The binder, a nanobody, covered a patch of strands and neighboring loops on the large ribosomal subunit protein eL14 of Trypanosoma brucei brucei. On this surface, valine, leucine, proline and tryptophan side chains lay among several arginines and asparagines. Every structure here was computed, and each mutation's effect was judged from a score of the modelled interface, not from measurement.

Target sequence: MVKANYIRAGRLVRILRGPRQNRVGVIVDIVDANRVLVENPCEQKMWRHVQNLKNVEPLKFCVSISRNCSTKALKEALESKKVLEKYAATKVRRPHRAKKAFAESTDFERYQLRVAKRSRAYWARKIFDENDKKNPVSWHKVALKKLLKNAKKVDSTPAAKKRVEKARAARKARLAAGKSKTKVAASKK

Starting nanobody, numbered sequentially along the chain: EVQLLESGGGEVQPGGSLRLSCAASGFTFSDYQMSWYRQAPGKQREWVSTILPDGATIYAESVKGRFTISRDNAKNTLYLQMSSLRAEDTAVYYCARDADYDDYYYDDDDLAVWGQGTLVTVKP

A model of the two together, with the target as the first chain:
Amino acid sequence: MVKANYIRAGRLVRILRGPRQNRVGVIVDIVDANRVLVENPCEQKMWRHVQNLKNVEPLKFCVSISRNCSTKALKEALESKKVLEKYAATKVRRPHRAKKAFAESTDFERYQLRVAKRSRAYWARKIFDENDKKNPVSWHKVALKKLLKNAKKVDSTPAAKKRVEKARAARKARLAAGKSKTKVAASKK
Amino acid sequence: EVQLLESGGGEVQPGGSLRLSCAASGFTFSDYQMSWYRQAPGKQREWVSTILPDGATIYAESVKGRFTISRDNAKNTLYLQMSSLRAEDTAVYYCARDADYDDYYYDDDDLAVWGQGTLVTVKP
């Protein structure tokens, strides 16, 4: 049975709107039917404050605390169970962190990222192509065939066919350039 | 320009009383939840009390029964009546306007507006 994330003292919540949007806090106490007291002593600018229940999304994580506990007690509970780290590792939270990090990056960091992405894609394609040649019928080819089958809308248009042809030509040209190794964020040689 | 100016701090004996005031300007005072925080030397700032626009109040456990938060929307003033003061209440007290959950304009500077603080010293 799917378990509901009930509002209680100790429940982790995500702020939905406002200046603290997407920040995570802990319900310390319930003020009334519509309002809760929220704090996260492990994060800056998340001092104890009142939030409306319309503005919080209860998460599946909880810490064991008493109602209206001290900030010290709350911090110890969060650190002992490492609940914030567990939430940060979830599939749901990872894309939010990546978006924020990219928005805060410098032009140089974005350049380094583009270079690293091209290098990673080159080597991933090279390894995939070598596996294809060595194992003509492999589960990798079966999985790829299944994925391409599911992309039917894109592949059925003339524009999509031209894009696929361009991609094949670009890949062949990269392989033919003789670069078999990638220099990830490479120093000049 | 939003401004908060605390006053009413001073020295007091244990068991004594003080009333802190926070004069607010530059915003529609009655629309906002208002809070008191305090910071003892060498410690992190801690929440003391909050009063909501509808008049609902909440208090930290350490101050329940001794402190009373109130507001006068006609004078744009927030108050903290402190009684039965103890040595551990010695701190700089800060008035804060917390961001409304419905605020339309967001950036990091709009999380809260703080006053400069007023020192309360409880001497044995």

At the start, the binder's CDR1 and CDR2 loops met target Val31, Arg35, Val50 and Asn68, while CDR3 reached around target Pro19 and over to Asn52 and Asn55. Framework residues also took part. Both chains had a Trp47: the binder's rested on target Leu37 and Arg48, and the target's lay against binder Tyr37, Ala112 and Trp114. Each design was built from and compared with the best so far, called the template.

## Design 1

D98I, in CDR3, was predicted to weaken binding. Binder Asp98 had hydrogen-bonded to target Trp47, which an isoleucine side chain cannot do. That loss may have mattered, but the mutant could not be placed reliably. The starting nanobody remained the template.

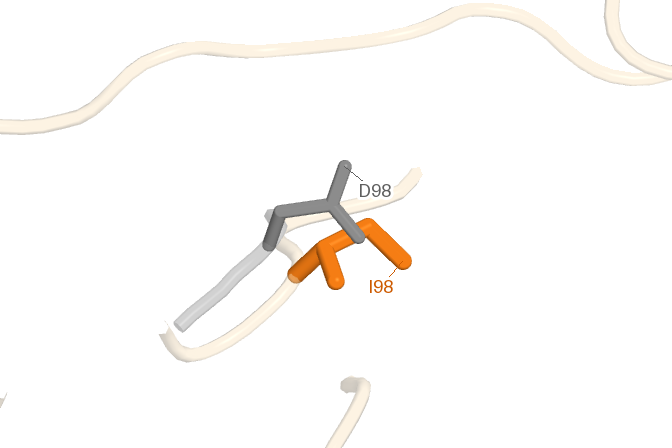
D98I, with the old binder overlaid on the new pose and no target residue near enough to draw; close-ups show old side chains in gray, new ones in orange and target residues in blue. Here and below, any dashes link polar atoms that lie close in one sampled model; only those that persist from model to model count as bonds in the text.

## Design 2

Y59V, D110M and A112W together were predicted to be beneficial. In CDR3, Ala112 had touched only target Trp47, whereas the broad tryptophan ring also reached Arg20 and His49. Binder position 59 kept its hydrogen bond to target Asn68, made through the backbone. Asp110 had grazed target Pro19, and Met110 found no lasting partner. The pose shifted, costing binder Tyr37 its hydrogen bond to target Trp47. No single mutation could be credited, and all three entered the template.

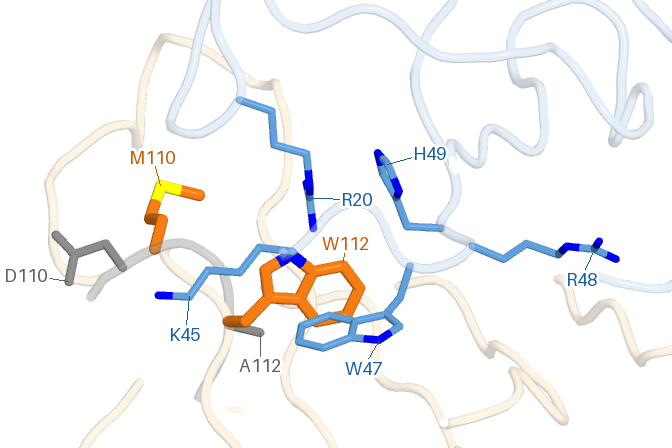
A112W and D110M, with target Arg20, Lys45, Trp47, Arg48 and His49.

## Design 3

Q33N, A99V and Y101D gave a design that was inferior by the score, and they were dropped. In CDR1, Gln33 had hydrogen-bonded to the backbone of target Val50; asparagine lost this bond, perhaps through its shorter reach. Binder Val99 stayed on target Pro19, and Asp101 replaced tyrosine's packing on target Asn52 and Asn55 with hydrogen bonds. In the shifted pose, binder Tyr106 left target Pro19, and new salt bridges from binder Asp31 to target Arg168 and Arg171 evidently did not compensate.

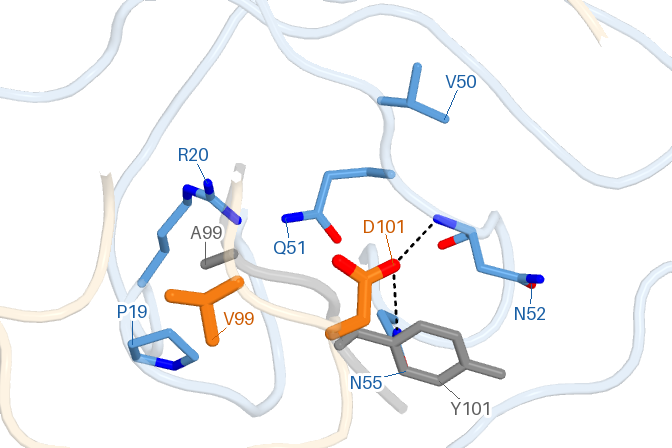
Y101D and A99V near target Pro19, Asn52 and Asn55, with the old binder overlaid on the new pose.

## Design 4

D54Q, Y106L and W112Q were predicted to diminish binding sharply, leaving the template unchanged. They removed the charge that paired binder Asp54 with target Arg35, the ring lying on target Gly18 and Pro19, and the ring against target Arg20, Trp47 and His49. No dependable pose emerged, and any of these losses could have contributed.

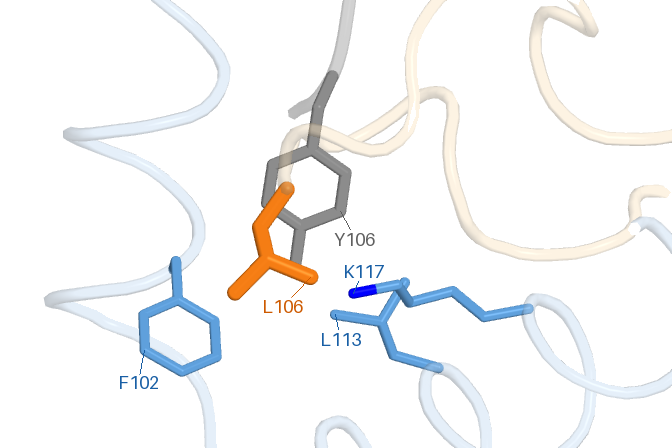
Y106L with target Phe102, Leu113 and Lys117, the old binder superimposed on the new pose.

## Design 5

The design carrying T50W, I58F and W112Y was far inferior by the score and was discarded. In CDR2, Thr50 had packed against target Val50, and Ile58 had brushed target Val31 and Leu37. Aromatic rings may have been too bulky there, although the binder's Trp112 was also replaced and the new binding geometry was uncertain.

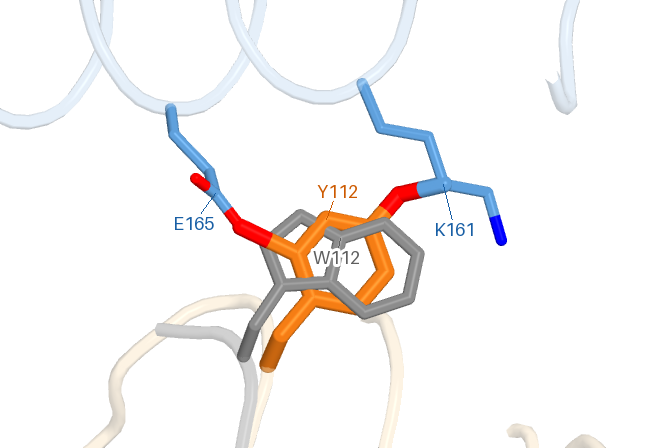
W112Y with target Lys161 and Glu165, the old binder superimposed on the new pose.

## Design 6

Y101D, Y106D and W112G were predicted to be strongly deleterious and were not kept. CDR3 lost the rings that had rested on target Asn52 and Asn55, on Gly18 and Pro19, and around Trp47. Aspartate and glycine offer little packing surface, which may explain why no convincing complex was found.

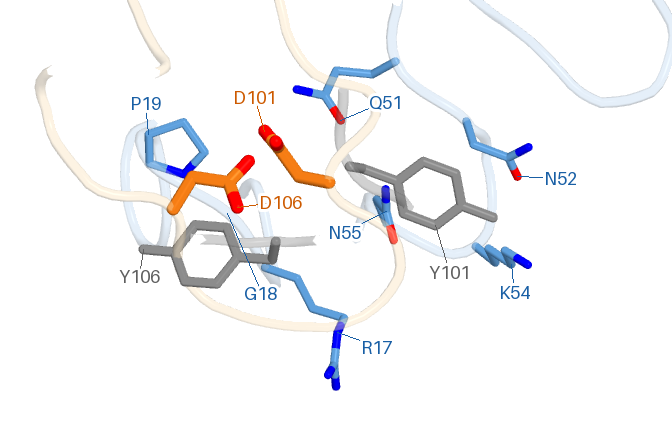
Y101D and Y106D, with target Arg17, Gly18, Pro19, Asn52 and Asn55.

## Design 7

With L52Y, D98S and Y101Q, the nanobody was predicted to bind much more weakly, so the template stood. Binder Leu52 had nestled against target Arg35 and Val50, where tyrosine may fit poorly. Glutamine removed the ring beside target Asn52 and Asn55, while Asp98 had only skimmed target His49 in this template. The new contacts could not be trusted.

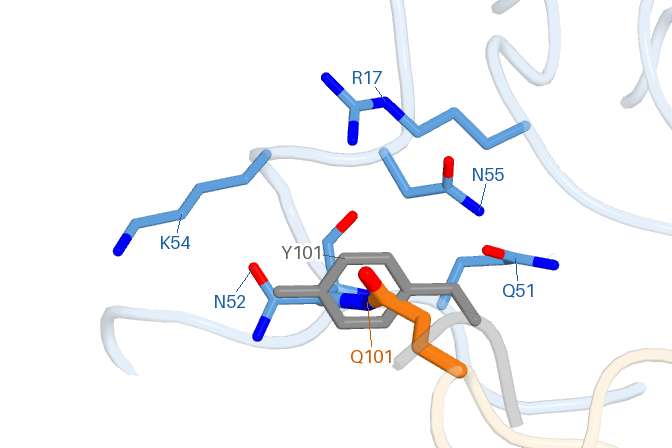
Y101Q, with target Arg17, Gln51, Asn52, Lys54 and Asn55.

## Design 8

L52H, D103Q and W112F were predicted to weaken binding greatly and were set aside. Binder Asp103 had no stable partner, so the likelier causes were a more polar residue beside target Val50 or a smaller ring beside target Trp47. The pose was too uncertain to say more.

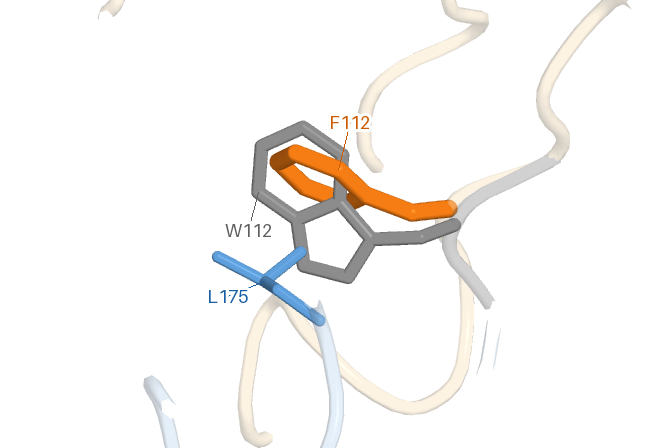
W112F with target Leu175, the old binder overlaid on the new pose.

## Design 9

V59Y, M110D and W112G were predicted to boost binding, and this design became the template. Binder Tyr59 kept the backbone bond to target Asn68, and position 110 still lacked a steady contact. Gly112 gave up tryptophan's packing and scarcely reached target Trp47. As the pose shifted, however, binder Asp98 regained its hydrogen bond to that residue, and binder Tyr104 and Leu111 settled on target Arg17 and Arg20, respectively.

Two mutations were reversions, so A112G alone accounted for the gain over the start. Glycine's flexibility may have let CDR3 seat itself better. Its success here also suggested that the tyrosine replacements were the trouble in design 6.

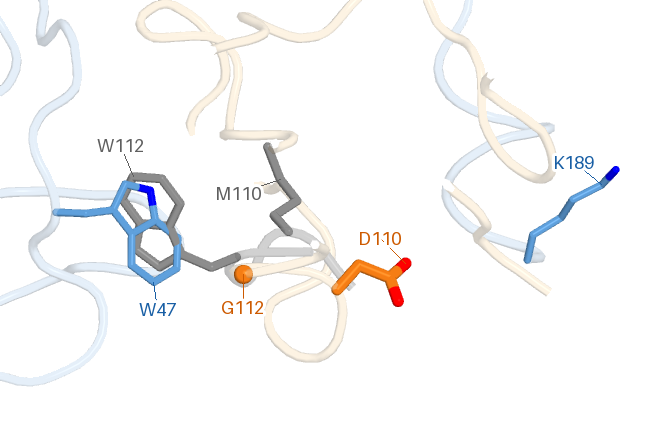
W112G and M110D with target Trp47 and Lys189, the old binder overlaid on the new pose.

## Design 10

D31R, I58W and D103E were predicted to be highly deleterious and were not retained. Of the binder residues replaced, only Ile58 had made steady contact, on target Val31 and Leu37. As in design 5, an aromatic residue there accompanied an unresolved pose, hinting at limited room. An added arginine might also have been repelled by this basic target.

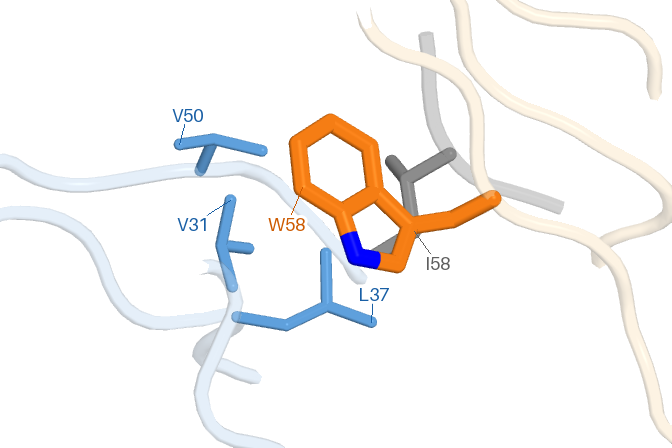
I58W, with target Val31, Leu37 and Val50.

## Design 11

Y106E alone was predicted to diminish binding severely, so the tyrosine stayed. Binder Tyr106 had lain against target Pro19 and Lys183, and the mutant had no credible placement. Aromatic rings stack well on proline, whereas a charged glutamate is a poor substitute. This offered a possible explanation for designs 4 and 6 too, which had lost the same ring.

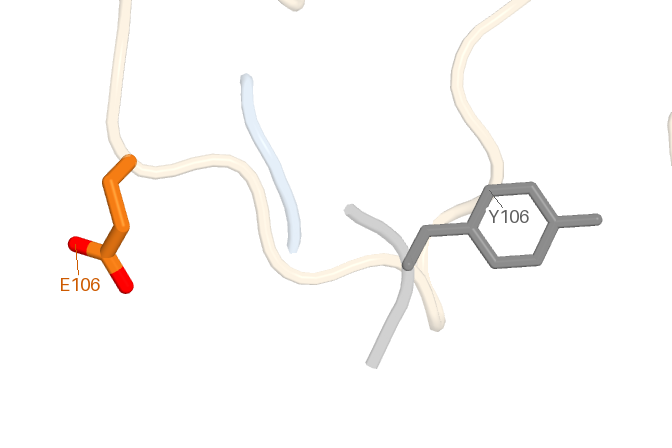
Y106E, with the old binder overlaid on the new pose and no target residue within drawing range.

## Design 12

D100Y was predicted to strengthen binding and joined the template. In CDR3, Asp100 had made no consistent contact, but the longer tyrosine hydrogen-bonded to target Arg35, already a partner of CDR2. The pose adjusted: binder Gln33 packed against target His49 and binder Glu61 against target Asn68, while binder Tyr37 came off target Trp47. The gain plausibly reflected both the new bond and this reseating.

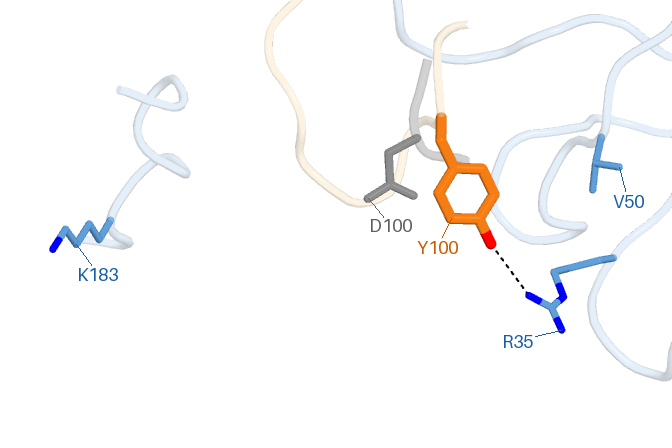
D100Y, with target Arg35, Val50 and Lys183.

## Design 13

T57A was far inferior by the score and was rejected. Neither threonine nor alanine at this CDR2 position steadily touched the target, so direct contacts did not explain the result. The pose moved, however, separating binder Tyr100 from target Arg35 and binder Gln33 from target His49, while adding packing elsewhere. Threonine may have supported the loop's shape.

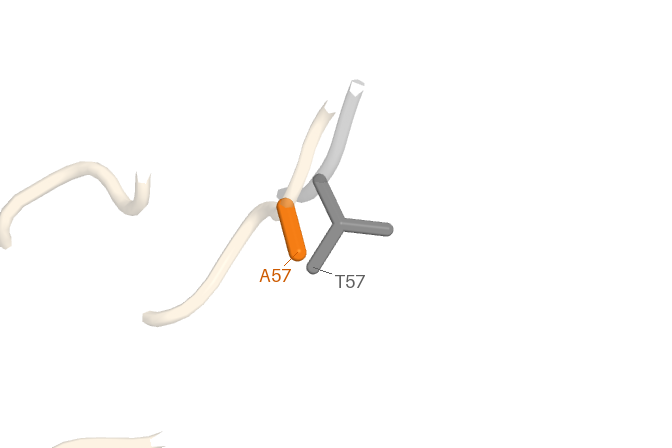
T57A, with no target residue close enough to be shown.

## Design 14

Q33Y, D108K and L111E were predicted to weaken binding drastically, and the template held. Binder Gln33 had fitted against target His49 and Val50, and Leu111 against target Pro19, Arg20 and Lys45. Leucine suits proline and the nonpolar stems of basic side chains, which glutamate would probably cover less well. Asp108 had made only glancing contact, but lysine risked repulsion from target Arg23 and Lys45. No reliable pose was available to test these ideas.

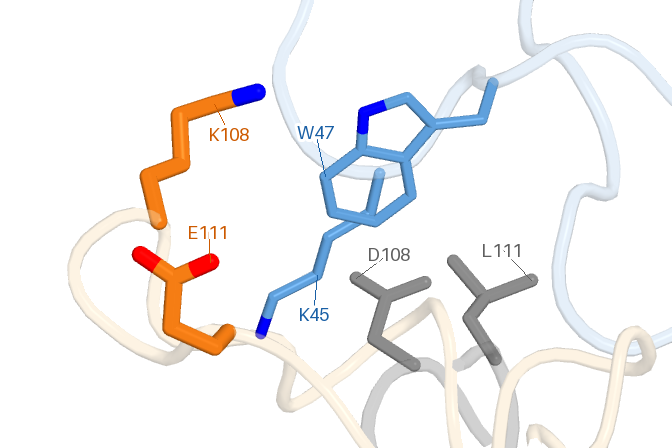
L111E and D108K with target Lys45 and Trp47, the old binder superimposed on the new pose.

## Design 15

The D31Y, Q33W and I58M mutant was predicted to bind far more weakly and went no further. Binder Asp31 had lacked a regular partner. Tryptophan may have crowded glutamine's site at target Val50, and methionine may have matched target Val31 less well than isoleucine, but the arrangement of the complex remained doubtful.

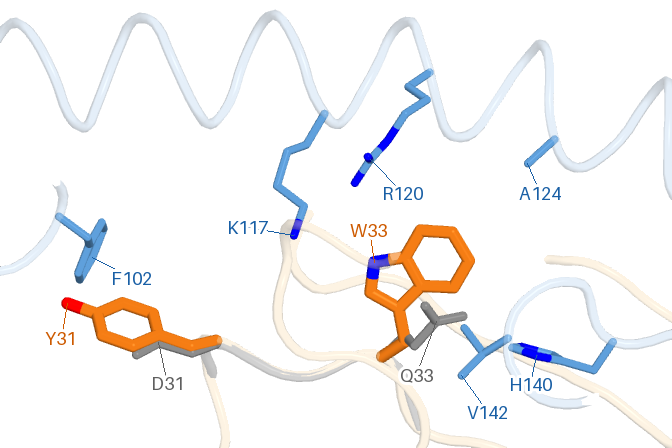
Q33W and D31Y with target Phe102, Lys117, Arg120 and His140, the old binder overlaid on the new pose.

## Design 16

Q33D, Y101D and Y106D were predicted to be severely deleterious and were not adopted. Binder Tyr101 had been only marginally engaged in this template, but Gln33 had bonded to the backbone of target Val50 and Tyr106 had covered target Pro19. The mutant found no well-defined pose, suggesting that negative charge could not replace these contacts, even on a basic target.

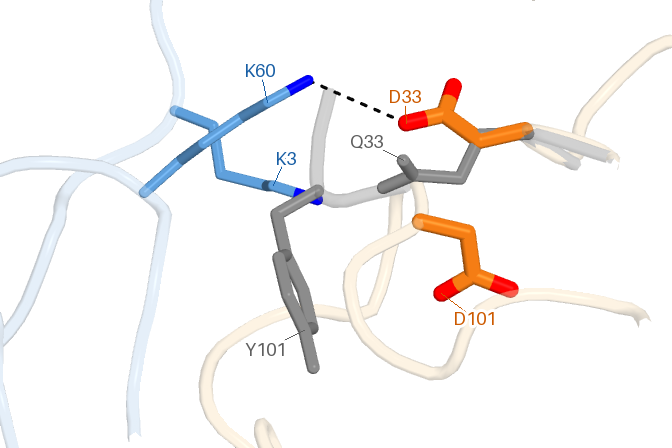
Y101D and Q33D with target Lys3 and Lys60, the old binder overlaid on the new pose.

## What the predictions favored

The best design overall was design 12: EVQLLESGGGEVQPGGSLRLSCAASGFTFSDYQMSWYRQAPGKQREWVSTILPDGATIYAESVKGRFTISRDNAKNTLYLQMSSLRAEDTAVYYCARDAYYDDYYYDDDDLGVWGQGTLVTVKP

It differed from the start only by D100Y and A112G, yet was far superior by the score. Its interface was predicted with moderate confidence.

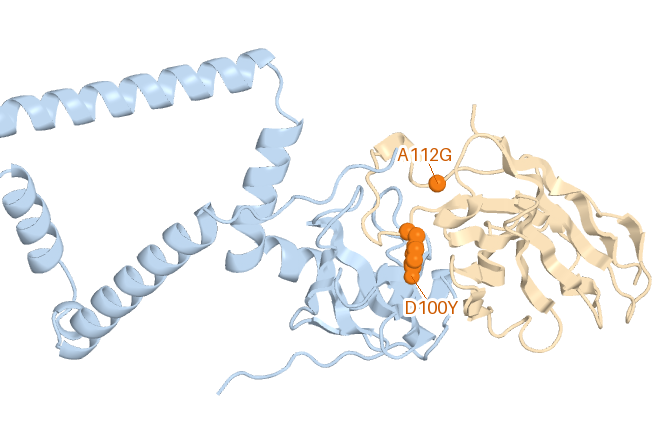
The whole final complex, with the target in pale blue, the binder in pale orange and the side chains that differ from the start as orange spheres.

The predictions favored a binder that engaged target Arg35 in several ways: nonpolar packing from Leu52, a salt bridge from Asp54 and a hydrogen bond from Tyr100. Nearby, the binder's Gln33 reached the backbone of target Val50, and its aliphatic Ile58 covered target Val31. Around target Pro19, the preferred partners were aromatic Tyr106 and hydrophobic Leu111. Acidic Asp98 linked the binder to target Arg20 and Trp47, while glycine served best at binder position 112. The binder's aromatic framework residues Tyr37, Trp47 and Trp114, and its hydrogen bonds from Glu61 and the Tyr59 backbone to target Asn68, completed the interface, though their importance was not tested.

Single mutations argued against isoleucine at binder position 98, glutamate at 106 and alanine at 57, even though the last lay outside the contacts. Less certainly, combined mutations argued against aromatic bulk at 50, 52 and 58, replacing Gln33, and trading packing residues for acidic ones merely because the target is basic.